A tryptophan, set on a short stretch of helix toward the end of the chain, was the most distinctive residue of this site on the target, the small subunit of 3-isopropylmalate dehydratase from Pseudomonadota.

The target sequence: MQKFSSHTGTAVALLADNINTDQIIPSREMKRVSKHGLADGLFANLRYSDAATGGKNPNPEFVLNQPHANGASLLLSGANFGCGSSREHAVWALQEFGFRVIVASSFGSIFFDNCIANGMLPIILDQKNIATLAEHSKTGPLTVDLQQRSITSSSIRCYFNLDSNRQELLLNGLSAIDMTLKLAHEIENFIKNDESLRPWLYPQPEGAAKYRSQIPQPEAVAKRKTND

The binder began as this four-helix, 80-residue minibinder: GELTPKQKKEVKNSEKLRKIIKFIEEGKFDDAEEELEKSIEENPKFVYVKLLFRRYLEDSSVSSLEQLKKYMRYRLFKKN

Here is the predicted structure of the unmutated complex.
């Protein structure tokens, strides 16, 4: 699977502070049973002039409905982007719409990690740098380099911080779960060795083993099919 | 006691994982997700646990709860 190492794309600016997850994807748009089909609900209350009645008539004043926003893949925003509820639907809606990168001066902490969990790159920059990027994005694309931790246009370069664990997750994490699923034998060996090396992580097995060996597991109350 | 501060952190993370697994075993998937979100705030490695849980719910590539438990523990405690 390919690493996310760099991305070049059109940026759109929505520089308001405190854009919460209900603004990103209203709860009525989250009643769908899958993570697909959410893009039409993205920013629905701002994006559609008749959203209150369930309509989809474009609001021409909203930035995502303007011609230069067509095909945008970077969103530039203000403080506390993604505050509010912890539901992943906000990230799924942004991702399905085409966004790969969100740049803000701060994020709701759960939203920040939900981005990373879905392969979307959340970047924190100060408001001055975001304003500068927004101006330069009017005349050309932005390039994000995750390994160098930089955002560039033709005439500016900004650097951002991301801890190495989160950087590694984004660089390799899109494939990390698929690779974990292929390592069943290695994982069995890891568990066996780790019980010996770190016994404090494994409370007395008698409790767990006793229940598994003596009480029949109910046939899977199974993975109830959910659309979380 | 005899546990170092690093070992105490490891025990705390193991306890969080066991709580999440218990919710999953009981079919309390909303409670499992809530505990996952709290755990991610304190330790970002729990994002791997969330991704494995999602695979368990969404497709057959993680077909048993025993397999899920081992994968979650591997991702949480494996050195990188």
């Amino acid at each position: 699977m390919q690493k996310f190492s760099s991305h070049t794309g059109t940026a759109v600016a929505l520089l308001a502070d405190n854009i919460n997850t209900d603004q990103i994807i209203p709860s009525r748009e989250m009643k769908r049973v899958s993570k697909h089909g959410l893009a039409d609900g993205l920013f629905a209350n701002l994006r559609y002039s008749d959203a209150a009645t369930g309509g989809k008539n474009p609001n021409p004043e909203f930035v995502l409905n303007q011609p230069h926003a067509n095909g945008a893949s970077l969103l530039l925003s203000g403080a506390n982007f993604g505050c509010g509820s912890s539901r992943e639907h906000a990230v799924w809606a942004l991702q399905e719409f085409g966004f790969r990168v969100i740049v803000a001066s701060s994020f709701g902490s759960i939203f920040f990690d939900n981005c990373i969990a879905n392969g979307m790159l959340p970047i924190i920059l100060d408001q001055k740098n975001i304003a500068t990027l927004a101006e330069h994005s009017k005349t050309g694309p932005l390039t994000v380099d995750l390994q160098q931790r930089s955002i560039t246009s033709s005439s500016i370069r900004c650097y951002f911080n991301l801890d190495s664990n989160r950087q590694e997750l984004l660089l390799n994490g899109l494939s990390a779960i698929d690779m974990t699923l292929k390592l069943a034998h290695e994982i069995e060996n890891f568990i066996k060795n780790d019980e010996s090396l770190r016994p404090w992580l494994y409370p007395q097995p008698e409790g767990a083993a006793k229940y598994r060996s003596q009480i029949p597991q109910p046939e899977a109350v199974a993975k109830r099919k959910t659309n979380d | 006691g005899e546990l170092t501060p690093k070992q105490k952190k490891e025990v705390k993370n193991s306890e969080k994982l066991r709580k999440i697994i218990k919710f999953i075993e009981e079919g309390k998937f909303d409670d499992a997700e809530e505990e996952l979100e709290k755990s991610i705030e304190e330790n970002p490695k729990f994002v791997y646990v969330k991704l494995l849980f999602r695979r368990y719910l969404e497709d057959s590539s993680v077909s048993s709860l025993e397999q899920l438990k081992k994968y979650m523990r591997y991702r949480l405690f494996k050195k990188n």

All structures and binding changes here were computed, not measured, and reflect how a structure prediction model rated each variant's interface. Mutations were made in the binder, always on the best design so far, the parent sequence.

## Variant 1

I to K at position 40, V to L at 47 and R to Y at 54 were predicted to weaken binding. In the parent sequence, I40 lay against target D113 and V47 against target L169, while R54 formed a salt bridge with target E88 and a hydrogen bond with target N118. The variant could not be placed reliably, so its contacts were unknown.

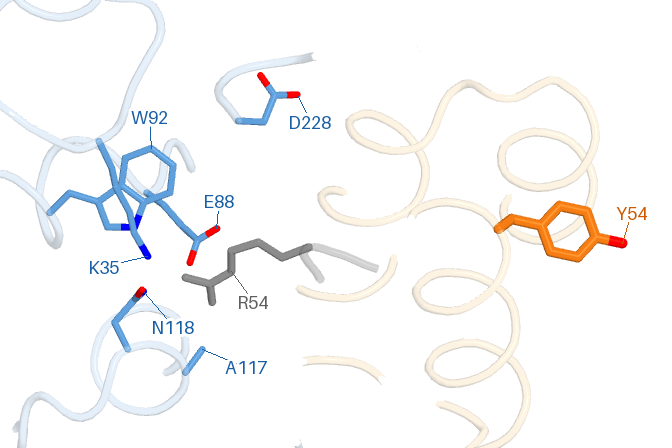
R to Y at position 54, overlaid on the earlier pose near target E88 and N118, with the old side chain gray, the new orange and target residues blue. Dashes in these pictures mark polar contacts in a single prediction; the description keeps to bonds found in a majority of the models.

## Variant 2

With L to F at position 3 and R to I at 73, computed binding went up, and both were kept. Position 3, in the opening loop, still touched the target's tryptophan, W200, and position 73, on helix 4, still met target I191 and Y202. The new side chains plausibly suited these nonpolar partners better, although the binder shifted and its Y74 lost a hydrogen bond to target E186.

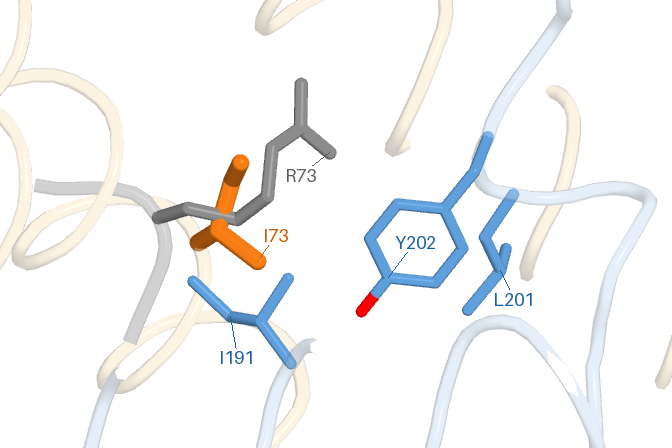
R to I at position 73, beside target I191 and Y202.

## Variant 3

Computed binding fell sharply with E to V at position 10, R to N at 54 and Y to I at 71. Binder E10 and R54 had formed salt bridges with target R198 and E88, and Y71 had covered target T180, L181 and I187. Losing two charge pairs may have mattered, but no dependable pose emerged.

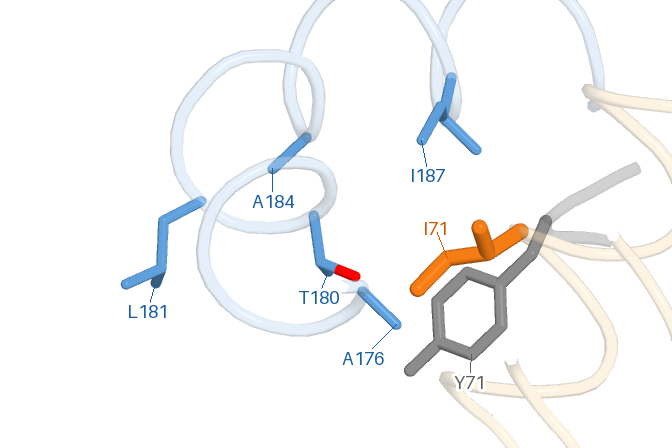
Y to I at position 71, near target T180, L181 and I187.

## Variant 4

R to W at position 18 and R to K at 55 left computed binding about level, and neither was kept. Binder W18 added contacts with target L201 and Y202, and K55 preserved the salt bridge to target D178. The binder shifted, however, and its E10 and V11 lost contacts with target W200, perhaps cancelling the gains.

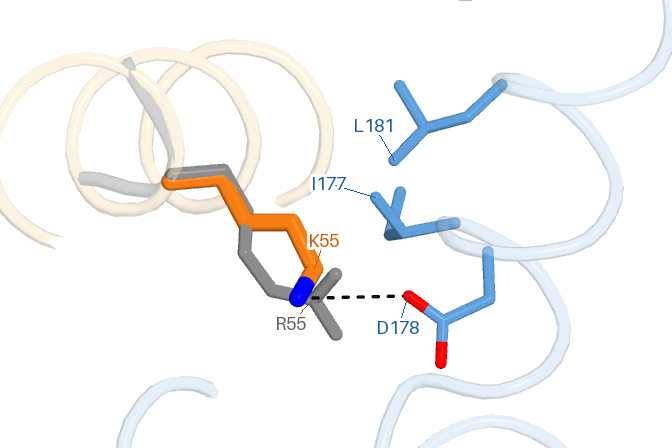
R to K at position 55, near target I177, D178 and L181, with the old binder overlaid on the new pose.

## Variant 5

E to N at position 37 with Y to V at 71 lowered computed binding. Position 37 had no lasting contact either way. Valine kept only target T180 of the tyrosine's partners, and in the shifted pose binder Y48 and L51 came away from target I177. That wider loosening may have been the cost in this setting.

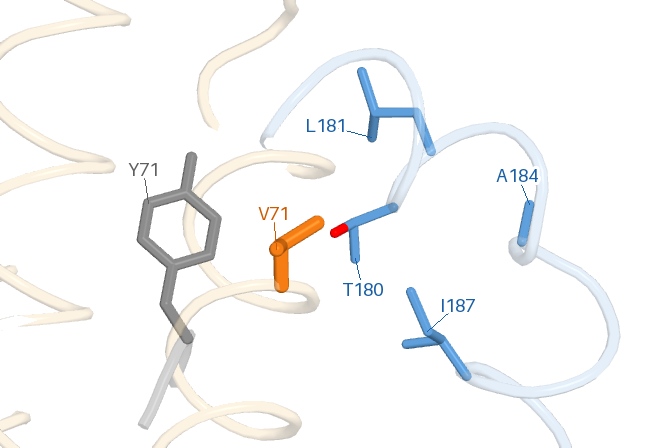
Y to V at position 71, near target T180, L181 and I187.

## Variant 6

E to N at position 37, now with V to L at 47, was predicted to strengthen binding greatly, and both entered the parent sequence. Binder N37 settled against target I110, while the longer L47 reached target R166 as well as L169. Binder R54 also gained a hydrogen bond to the backbone of target A117. Helices 2 and 3 seemed better seated, though neither mutation was tested alone.

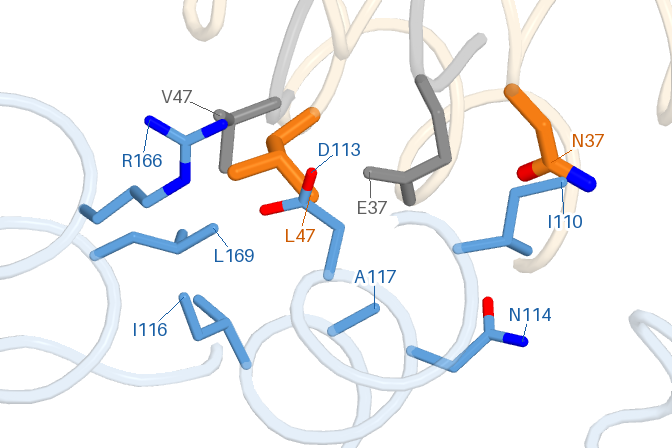
V to L at position 47 and E to N at 37, with target I110, R166 and L169.

## Variant 7

R to K at position 55, S to G at 61 and Y to V at 71 raised computed binding, and all three were carried forward. Binder K55 still paired with target D178 and added contact with I177; V71 touched target L181, which loop residue G61 only grazed. The binder shifted, and its Y74 regained the hydrogen bond to target E186. Valine 71 had also appeared in a variant with lower computed binding, so its effect may have depended on its company.

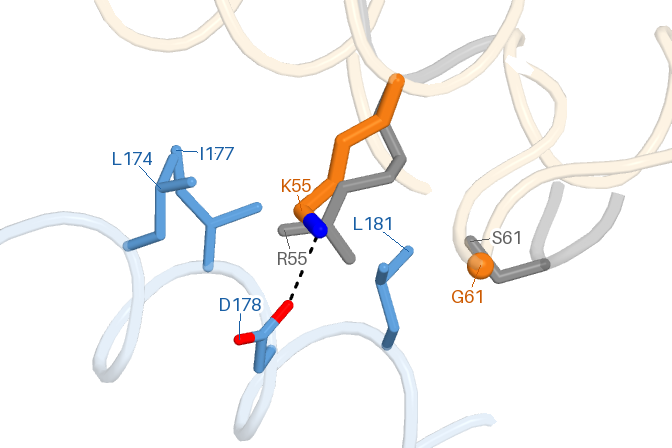
R to K at position 55 and S to G at 61, with target I177, D178 and L181.

## Variant 8

E to W at position 10 and K to H at 50 sent computed binding far down. Binder E10 had bonded to target R198 and W200, and K50 to target E88 and N114. Neither replacement was likely to sustain a salt bridge, though the variant's placement was too uncertain to tell.

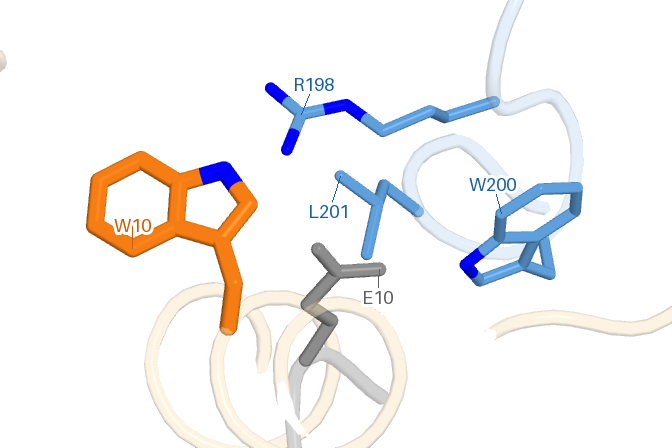
E to W at position 10, overlaid on the earlier pose near target R198, W200 and L201.

## Variant 9

A large drop in computed binding followed R to Q at position 18 and L to E at 51. Position 18 kept its contact with target P203. Binder L51, on helix 3, had nestled among target A117, L169, L174 and I177, and glutamate retained only the last two. Putting a charge into that greasy patch was the likelier cause.

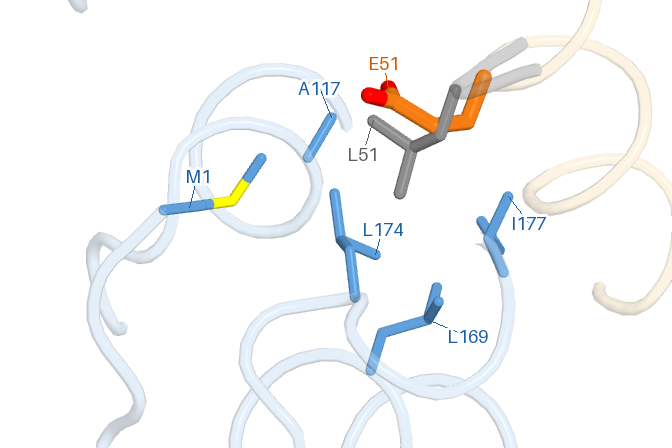
L to E at position 51, among target A117, L169, L174 and I177.

## Variant 10

K to Q at position 8 and R to K at 54 were predicted to weaken binding. Position 8 made no stable contact. Lysine 54 kept the salt bridge to target E88 but lost the hydrogen bond to target A117, suggesting that arginine's branched tip could serve two partners where lysine served one.

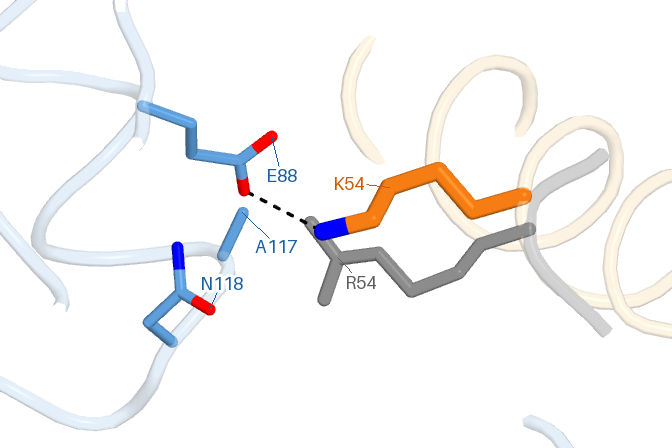
R to K at position 54, with target E88, A117 and N118.

## Variant 11

With E to D at position 25 and Y to A at 74, computed binding went down steeply. Position 25 lay outside the interface. The tyrosine had spanned target T180, E186, I187 and F190, hydrogen bonding to E186, whereas alanine reached only I187, probably leaving a gap under helix 4.

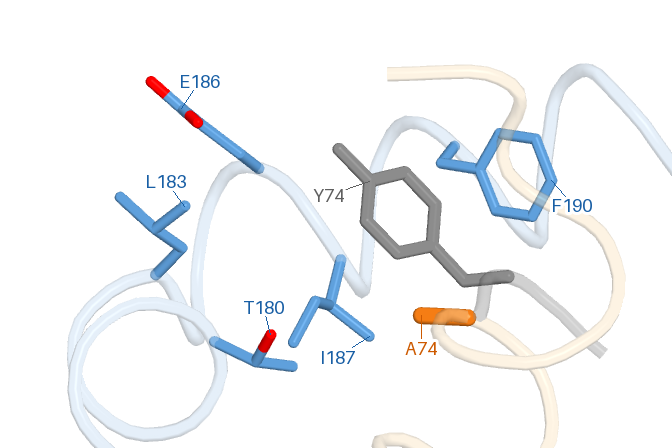
Y to A at position 74, facing target E186, I187 and F190.

## Variant 12

R to H at position 54 and L to F at 57 greatly weakened predicted binding. Histidine, shorter and mostly uncharged, only brushed target E88 and A117, losing both of arginine's bonds. Binder F57 found new contacts with target V221 and K225, apparently too little to compensate.

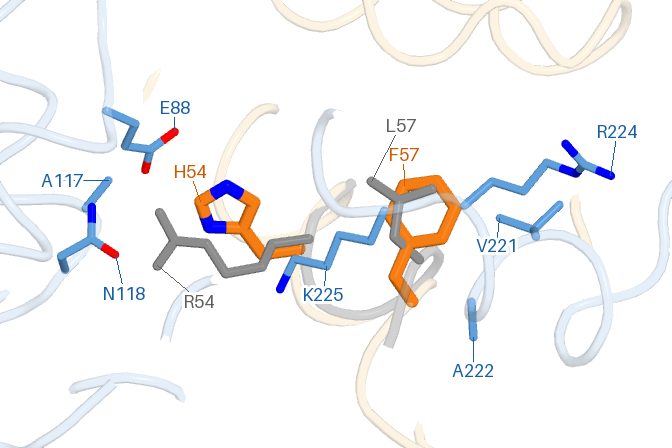
R to H at position 54 and L to F at 57, with target E88, A117, V221 and K225.

## Variant 13

F to L at position 29 with R to L at 54 cut computed binding severely. Position 29 had no regular partner before or after. Leucine 54 rested against target E88 but offered neither charge nor a side-chain hydrogen bond, so mere contact there seemed insufficient.

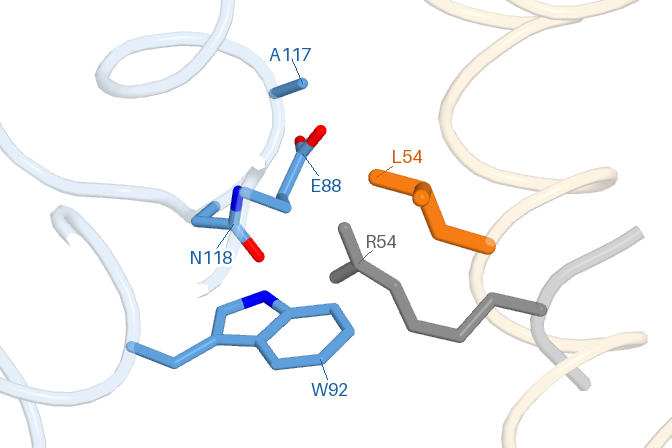
R to L at position 54, near target E88, W92 and A117.

## Variant 14

Computed binding went down with F to D at position 3 and F to I at 29. Position 29 remained disengaged, while aspartate 3 gave up the phenylalanine's contact with target W200 and the pose moved. A small charged group was presumably a poor partner for the broad indole ring.

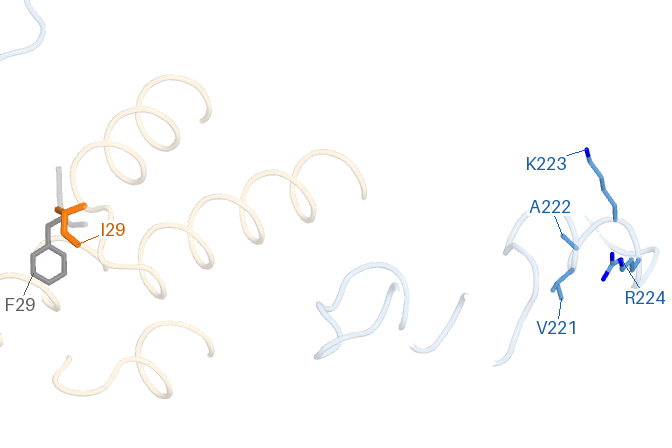
F to I at position 29, with target V221, K223 and R224.

## Variant 15

E to A at position 33 and Y to S at 74 were predicted to weaken binding greatly. Alanine removed a negative charge near target E88, which in principle should have helped. But serine, like alanine at 74 before it, touched only target I187, again pointing to the missing ring.

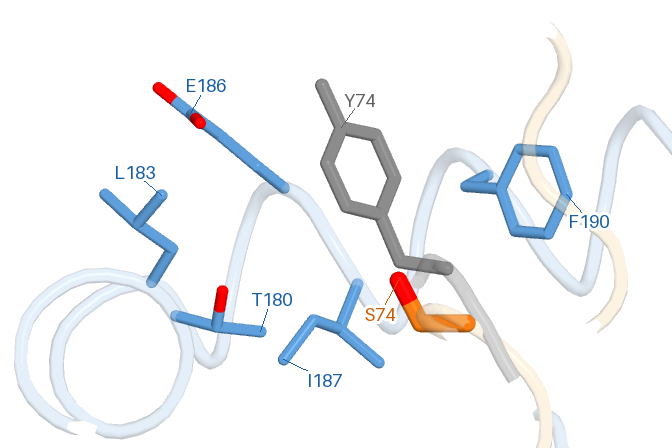
Y to S at position 74, facing target E186, I187 and F190.

## Variant 16

E to R at position 10 and R to F at 18 brought computed binding down. Binder F18 added contact with target Y202. Position 10, though, lost its hold on target W200 and L201 and set a positive charge beside target R198, probably turning attraction into repulsion.

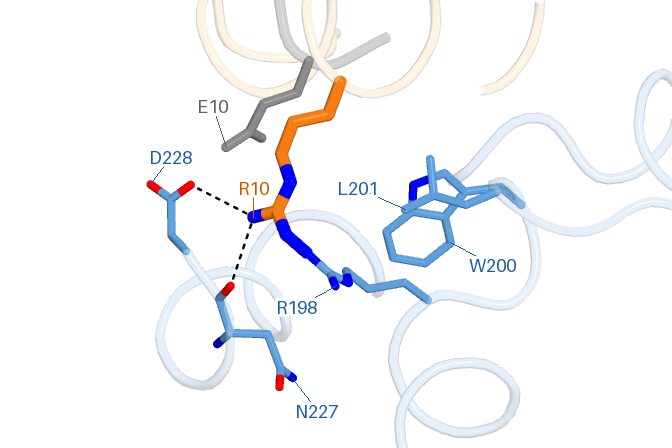
E to R at position 10, near target R198, W200 and L201.

## Variant 17

E to D at position 26, E to P at 41 and K to F at 55 produced a steep fall in computed binding. Position 26 stayed uninvolved. Proline lost a hydrogen bond to target S109 and may have distorted helix 2, while phenylalanine met target L174, I177 and L181 but forfeited the salt bridge to D178. Either loss could have been responsible.

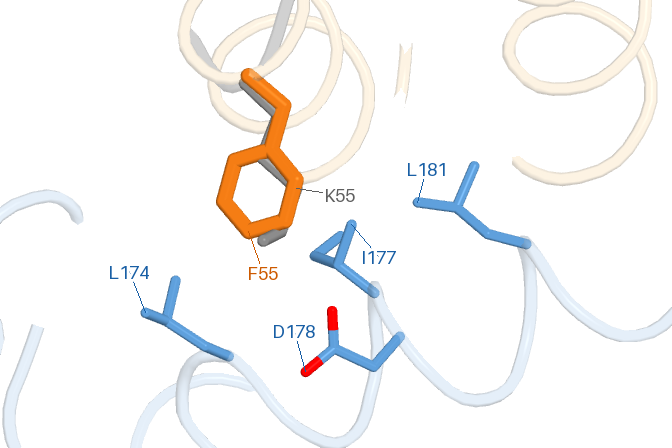
K to F at position 55, with target L174, I177, D178 and L181.

## Variant 18

E to D at position 10 and E to Q at 33 left computed binding essentially unchanged, and the parent sequence stood. Aspartate kept the salt bridge to target R198 without the hydrogen bond to W200, suggesting that charge mattered more. Glutamine removed the like charge near target E88, with no evident net benefit.

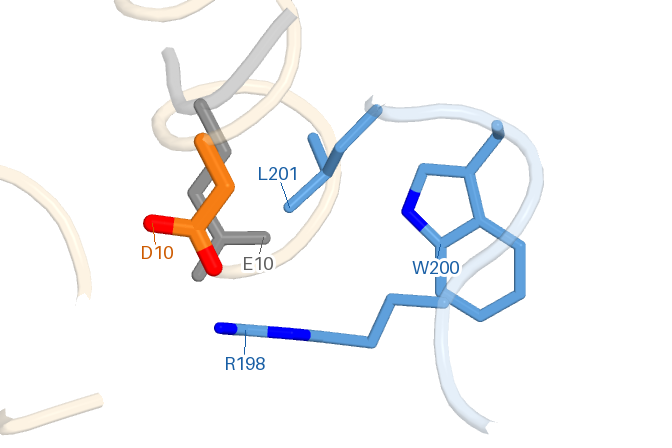
E to D at position 10, near target R198, W200 and L201.

## The final design

Variant 7 was the best overall, with a confidently modelled interface and far stronger predicted binding than the start. It carried F3, N37, L47, K55, G61, V71 and I73.

Its sequence: GEFTPKQKKEVKNSEKLRKIIKFIEEGKFDDAEEELNKSIEENPKFLYVKLLFRKYLEDSGVSSLEQLKKVMIYRLFKKN

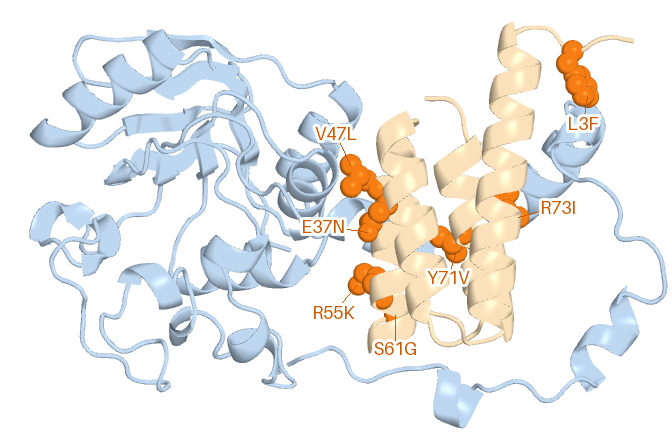
The final complex, with the target pale blue, the binder pale orange and side chains that differ from the start as orange spheres.

The predictions favored a binder whose helix 3 laid leucines 47 and 51 on the nonpolar patch around target L169 and I177, bordered by positive charges: lysine 50 and arginine 54 for target E88, and lysine or arginine 55 for target D178. On helix 4, they favored tyrosine 74 across target E186, I187 and F190, with isoleucine 73 beside target I191. Near target W200 and R198, they preferred a hydrophobic residue at binder position 3 and an acidic one at 10.

Because mutations came in groups, these preferences remained inferences. The changes to avoid, by the predictions, were replacing arginine 54, even with lysine, shrinking tyrosine 74, putting an acid at 3 or 51, and giving up the complementary charges at 10, 50 and 55.